Side-chain variants of a minibinder against a Corynebacterium ATP-binding protein

The site on this ATP-binding protein from Corynebacterium poses a mixed chemical problem. Its strands present backbone groups and nonpolar side chains close to charged residues, so a binder has to displace water from some parts of the surface while keeping the polar groups satisfied. An 83-residue minibinder serves as the starting point. Every structure described here, and every gain, loss or lack of change, is estimated by computation rather than measured.

Target sequence: MQIKIGFKHNSRELSIQTEKGQDEVVNQLQQFLGSQDDTIVVEGSKGARYLLVRDEVAYVEFGAENKHSVGFI

Starting binder sequence: SNAPFEIIIAAVLGFEIIIRARKSELTDAVVNEVEREVRRVLRLSRRRRLSVAQNRRAFARGLTRIFARFGVKPEMTFEPDSQ

The predicted pose of the binder on its target:
Amino acid sequence: MQIKIGFKHNSRELSIQTEKGQDEVVNQLQQFLGSQDDTIVVEGSKGARYLLVRDEVAYVEFGAENKHSVGFI
Amino acid sequence: SNAPFEIIIAAVLGFEIIIRARKSELTDAVVNEVEREVRRVLRLSRRRRLSVAQNRRAFARGLTRIFARFGVKPEMTFEPDSQ
């Protein structure tokens, strides 16, 4: 599954590839976006690590089966 | 393996920081210190209302200091480069 992240101050969209059938990154991101934590580190399927800044995230798009966006006001 | 591992710090106040290093250089300890430093600079930037260029310099100094402390020398780039 591919996760796409849009940012408030950067036109580039980040794309994170996750393991098939393992949605730990999805759960981590959903919990993070509902939290007060400033940052999160997530790991993609190829071992690349992504450090995200909560206040810079405009939206998160999960794959086809999770076609909802968790936006910030 | 000598293949580069990346930390991508997406959309940090108008730019992206890309850290490329060997897997052995980006241990959990190093990554935790990088995350702590990013949080510190973000708080400083909000308090002082730093410009994009000032933020880039603050991140560059702080991350370089961390890498020196751990004895690692990752390749660090900031995208887009010309701000």
């Amino acid at each position: 599954m591919q996760i796409k992240i849009g940012f408030k101050h950067n036109s580039r969209e980040l794309s994170i590839q996750t393991e098939k059938g393992q949605d730990e990154v999805v759960n981590q991101l959903q919990q993070f976006l509902g939290s007060q934590d400033d940052t999160i580190v997530v790991e993609g399927s190829k071992g690349a690590r992504y450090l995200l800044v909560r206040d810079e995230v405009a939206y998160v798009e999960f794959g086809a089966e999770n076609k909802h966006s968790v936006g910030f006001i | 393996s000598n293949a580069p591992f990346e930390i991508i710090i997406a959309a940090v106040l108008g730019f992206e920081i890309i850290i490329r290093a060997r897997k052995s250089e980006l241990t959990d300890a190093v990554v935790n210190e990088v995350e702590r430093e990013v949080r510190r600079v973000l708080r400083l930037s909000r308090r002082r209302r730093l410009s994009v260029a000032q933020n880039r310099r603050a991140f560059a100094r702080g991350l370089t200091r961390i890498f020196a402390r751990f004895g690692v020398k990752p390749e660090m780039t900031f995208e887009p480069d010309s701000q």

Initially, the binder's first strand pairs with the target backbone, E6 with target R49 and I8 with target R49 and L51. Its first helix lays V31, E35, V38, R39 and L42 across target T39, V41, L51 and V53. Salt bridges flank this patch, from binder D28 to target R49 and from binder R46 to target D38 and D55. Each variant is made from, and compared with, the best design so far, called the incumbent. All swaps are in the binder.

The first variant combines A11D and V31L, and its predicted effect is negative. Loop residue 11 still touches target F7 but now brings a carboxylate near target E56, where repulsion is likely. In the helix, L31 keeps its contact with target R49, but both it and binder E35 lose target V41. Either the charge or the altered packing could be responsible.

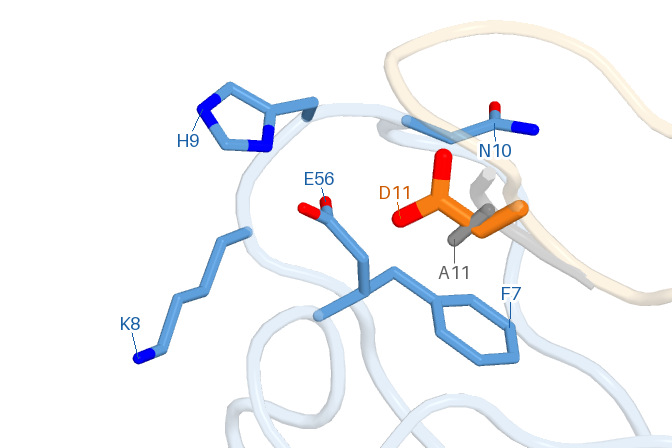
A11D near target F7, N10 and E56, with the old side chain in gray, the new one in orange and target residues in blue. Dashes in these pictures mark polar contacts in a single prediction; the discussion ignores those that don't recur across predictions.

With I7L and R39K, predicted affinity is essentially unchanged. On the first strand, L7 rests against target R49, which isoleucine only grazes. On the helix, K39 lies against target D38 and T39 but lacks the arginine's hydrogen bonds to T39. The effects may each be small, or may offset one another.

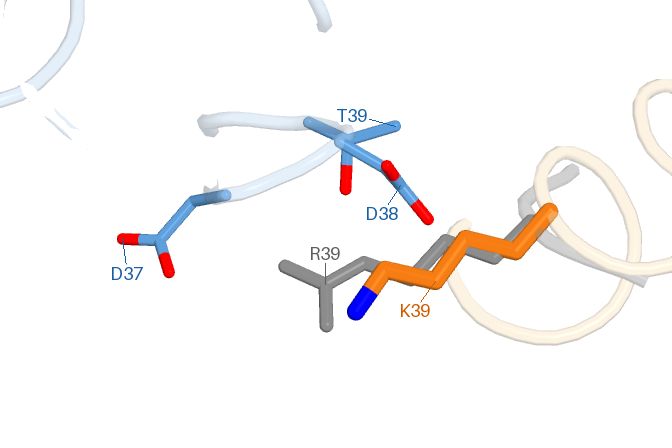
R39K beside target D37, D38 and T39.

When A11W and V38W are introduced together, the modelled interface deteriorates sharply. In the incumbent, the small side chains of A11 and V38 meet target F7 and L51, respectively. The variant cannot be placed reliably on the target, so its contacts are unknown. A reasonable inference is that at least one of these positions lacks room for an indole ring.

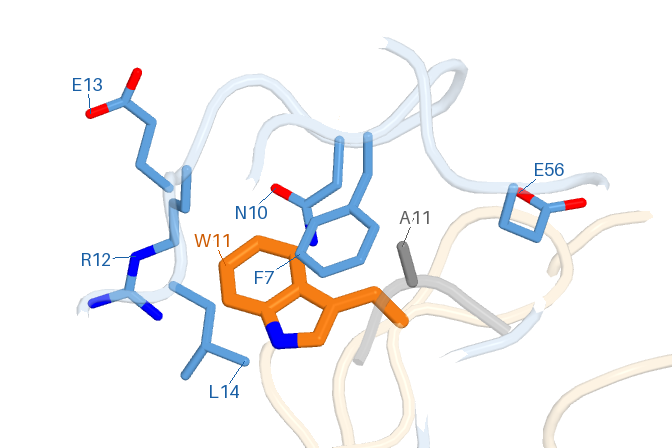
A11W with target F7, N10, R12, L14 and E56.

The pair E6M and L42M has a neutral predicted effect. Strand residue 6 gives up its backbone hydrogen bond to target R49 and only brushes that region, while M42 in the helix covers target V53 as leucine does. Binder R39 loses its bond to the backbone of target T39 and gains contact with target D38. Methionine appears to be an adequate nonpolar substitute at position 42.

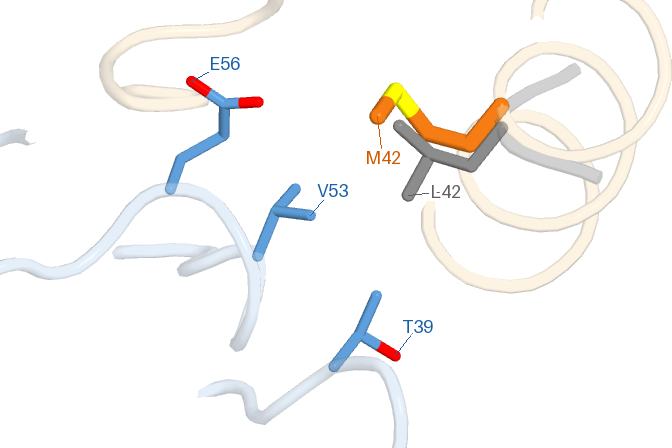
L42M alongside target T39, V53 and E56.

Predicted affinity falls with D28Q and E35Q, which replace two helix acids with amides. Q28 loses the salt bridge to target R49, whereas Q35 retains the glutamate's packing and still hydrogen-bonds to target T39. The first strand also rearranges: binder I7 replaces E6 and I8 as the backbone partner of target R49, and E6 forms a salt bridge with that arginine. The lost charge at position 28 is a plausible cause, although the swaps are not tested separately.

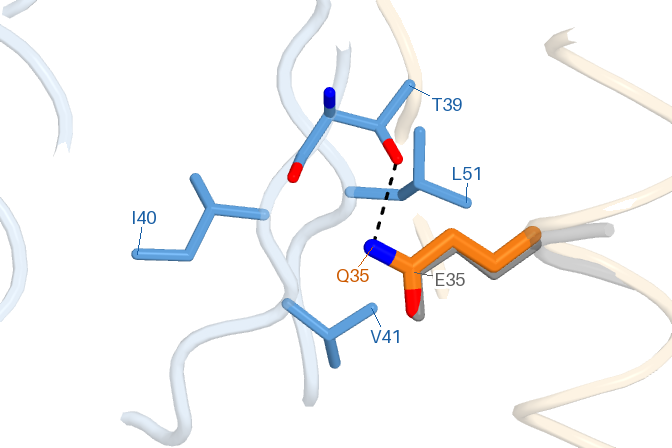
E35Q among target T39, I40, V41 and L51.

Combining E6M with I8L leaves the modelled interface about as good as before. M6 touches target G47 and L8 lies against target R49 and Y50, but the backbone hydrogen bonds at these positions disappear, as does the bond from binder A10 to target L51. The contacts do not readily explain why this costs so little.

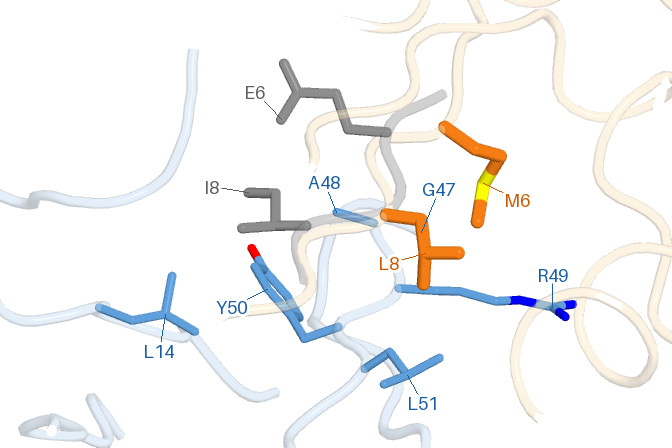
I8L and E6M along target G47 to L51.

For V38S and R39T, the predicted effect is strongly negative. These helix neighbours originally supply nonpolar contact with target L51 and hydrogen bonds to target T39, and the variant yields no trustworthy bound arrangement. Serine probably covers a leucine poorly, and threonine may be too short to reach the arginine's partner. The starting design remains the incumbent.

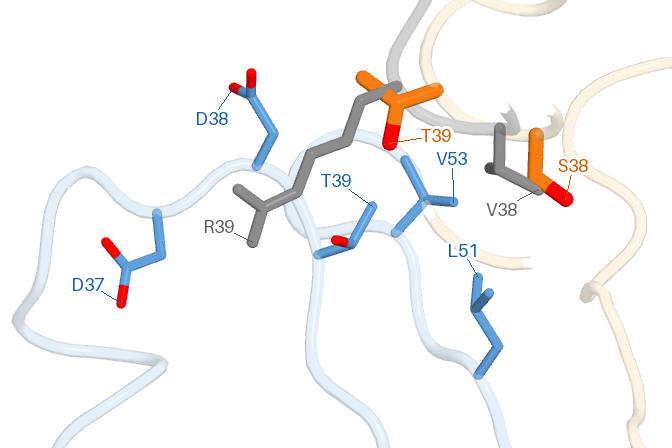
Binder swaps R39T and V38S opposite target D38, T39, L51 and V53.

With A10S and F15L, the modelled interface improves. Loop residue S10 stays against target F7, though without the alanine's backbone bond to target L51. Position 15, on the second strand, has no persistent target contact before or after. The new contacts arise elsewhere, with binder V12 meeting target V53 and binder D81 touching and hydrogen-bonding to target N10. This suggests an indirect effect on how the loops settle. Both swaps are carried forward.

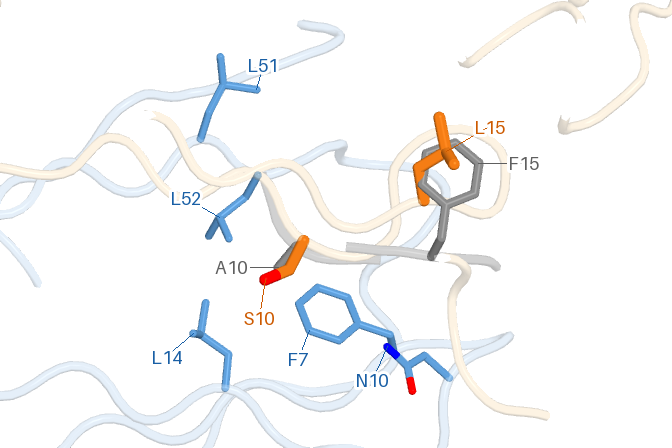
A10S and F15L with target F7, N10, L51 and L52.

Adding R39H and S82G to this incumbent makes predicted affinity fall. H39 still touches and hydrogen-bonds to target T39 but no longer bonds to its backbone, perhaps because histidine has less reach than arginine. Near the C terminus, G82 skims target N10 and R12, where serine has no lasting contact. The added flexibility of glycine could also carry a cost.

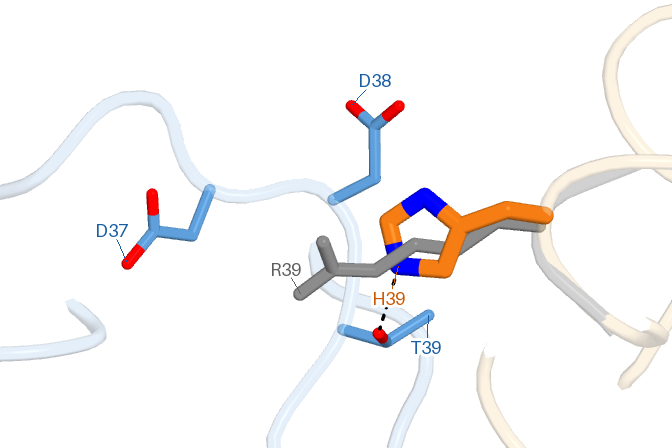
R39H next to target D37, D38 and T39.

The variant with I7Q and Q83S has a negative predicted effect. Residue 7 exchanges packing against target R49 for a backbone bond to it, and the strand pairing slips, with binder Q7 and I9 taking over from E6 and I8. Binder E6 gains a salt bridge to target R49 but also approaches the like charge of target E43. Residue 83 loses only a glancing contact with target S11, so the altered register seems the likelier explanation.

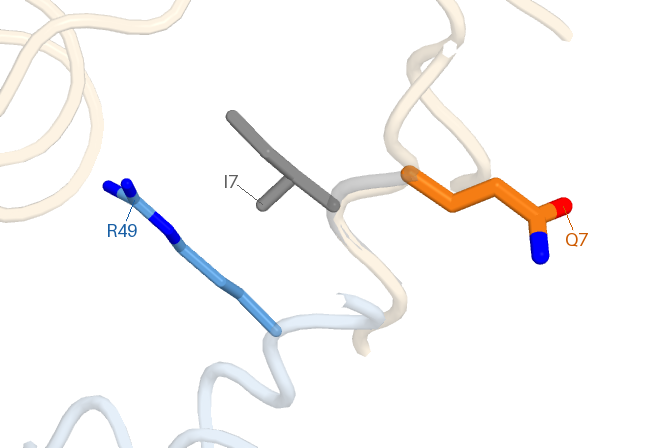
I7Q beside target R49.

Predicted affinity holds steady with I7L and I8V. L7 leans on target R49 as isoleucine does, and V8 preserves both the backbone bonds to target R49 and L51 and the contact with target Y50. Valine shares the beta branching that suits isoleucine to a strand, which may explain the intact pairing. The incumbent is retained.

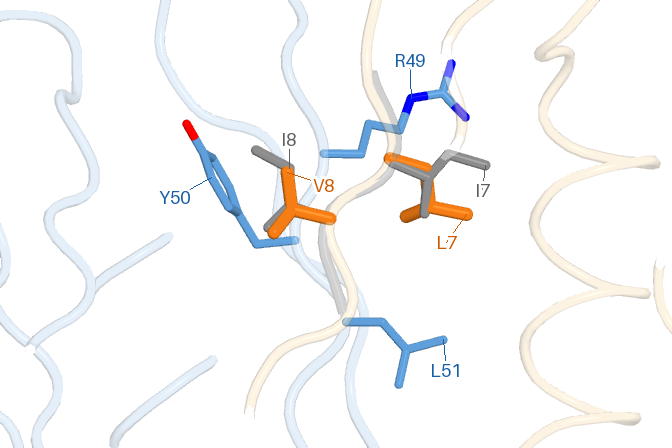
I8V and I7L along target R49, Y50 and L51.

The modelled interface deteriorates when I7Q is paired with D81I. Q7 forms backbone bonds with target G47 and R49, the pairing slips again, and binder E6 once more sits near target E43. In the C-terminal loop, I81 keeps contact with target N10 but cannot supply the aspartate's hydrogen bond. The same rearrangement in both Q7 variants suggests that glutamine disturbs the strand, though a cost from I81 is not excluded.

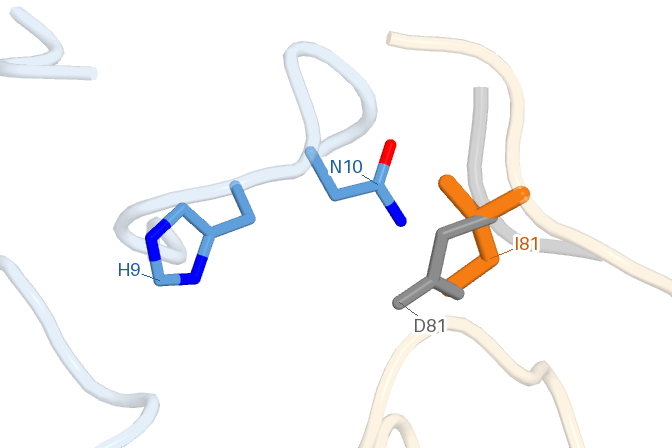
D81I near target H9 and N10.

E35I together with S82D produces a large fall in predicted affinity. I35 still covers target V41 and L51 but loses the glutamate's hydrogen bond and packing with target T39. Nearby, binder V31 no longer packs against target V41, nor binder R39 against target T39. D82 makes only marginal contact with target N10. The pattern suggests that the helix sits better with a long, polar-tipped residue at 35, although the added charge at 82 may contribute.

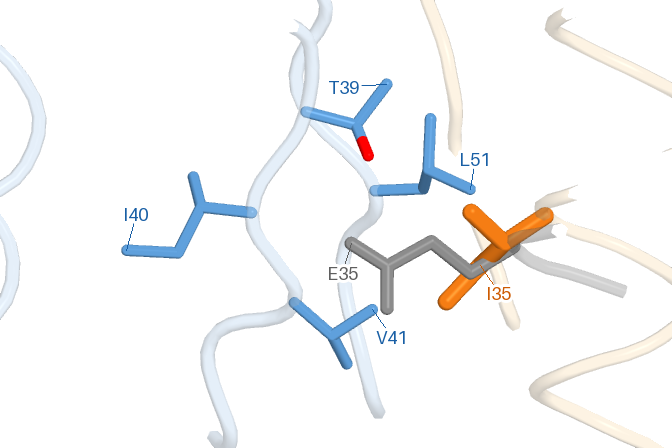
E35I facing target T39, I40, V41 and L51.

For F5A and I7L, both on the first strand, the predicted effect is positive. A5 gives up the phenylalanine's contact with target G47, L7 maintains packing against target R49, and binder D81 loses its hydrogen bond to target N10. These contacts do not account for the gain. I7L appears earlier in neutral variants, which hints at a role for F5A, but neither swap is tested alone. Both enter the incumbent.

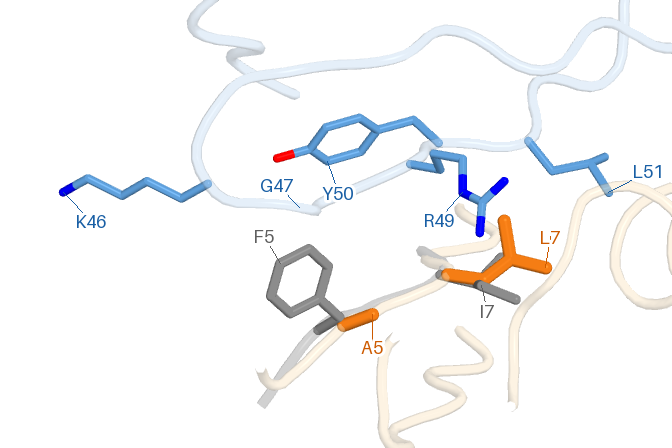
I7L and F5A with target G47, R49, Y50 and L51.

With L7K and R46H, predicted affinity falls. H46 has no stable target contact, so the helix loses its salt bridge to target D55. K7 touches target A48 and forms backbone bonds with target G47 and R49. The binder shifts on the target, and its I9 takes over the pairing and the target Y50 contact from I8. The slip resembles that seen with glutamine, consistent with a nonpolar residue at 7 helping to hold the register.

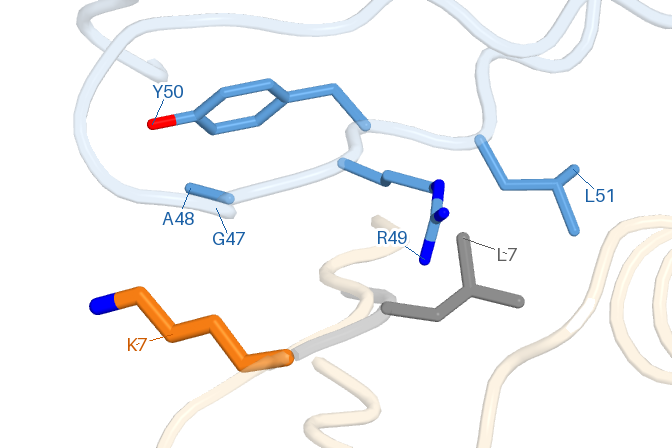
L7K along target G47 to L51.

The swaps S10P and D81L make predicted affinity rise. P10 keeps the contact with target F7, adds target L52 and makes a backbone hydrogen bond to target N10. L81 touches target H9 as well as N10, and binder R46 regains its salt bridge to target D38. Proline may stiffen the loop while offering more nonpolar surface, and leucine may cover the target loop better than aspartate. Their separate shares are unknown, and both are kept.

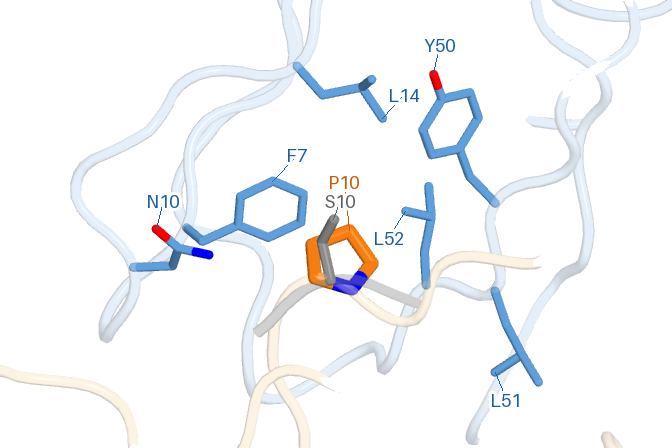
S10P among target F7, N10, Y50, L51 and L52.

This last incumbent is the best design overall. It carries F5A, I7L, A10P (by way of serine), F15L and D81L, and its interface is modelled with confidence and ranks far above that of the start.

Final binder sequence: SNAPAELIIPAVLGLEIIIRARKSELTDAVVNEVEREVRRVLRLSRRRRLSVAQNRRAFARGLTRIFARFGVKPEMTFEPLSQ

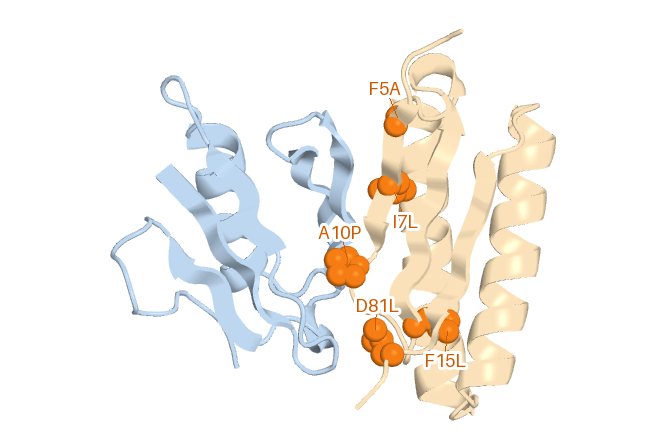
The whole final complex, with the target in pale blue, the binder in pale orange and side chains that differ from the start as orange spheres.

The predictions favor a binder that pairs a strand with target R49 and L51 through the backbone of positions 6 and 8, with isoleucine or leucine at 7. Isoleucine or valine at 8 preserves this pairing, although a leucine variant that loses it fares about as well. Along the binder helix, they favor valine at 31 and 38 and leucine or methionine at 42, covering target V41, L51 and V53. Long polar side chains at 35 and 39 suit target T39, while an acid at 28 and an arginine at 46 complement target R49 and target D38 and D55, respectively. The preferred loops place proline at 10 against target F7 and L52, and leucine at 81 against target H9 and N10.

Because the swaps come in pairs, the features to avoid are inferences. They are glutamine or lysine at binder position 7, an acid at 11 near target E56, very bulky residues at 11 and 38, shortened side chains at 38 and 39, loss of the polar tip at 35, and removal of the charges that flank the helix patch.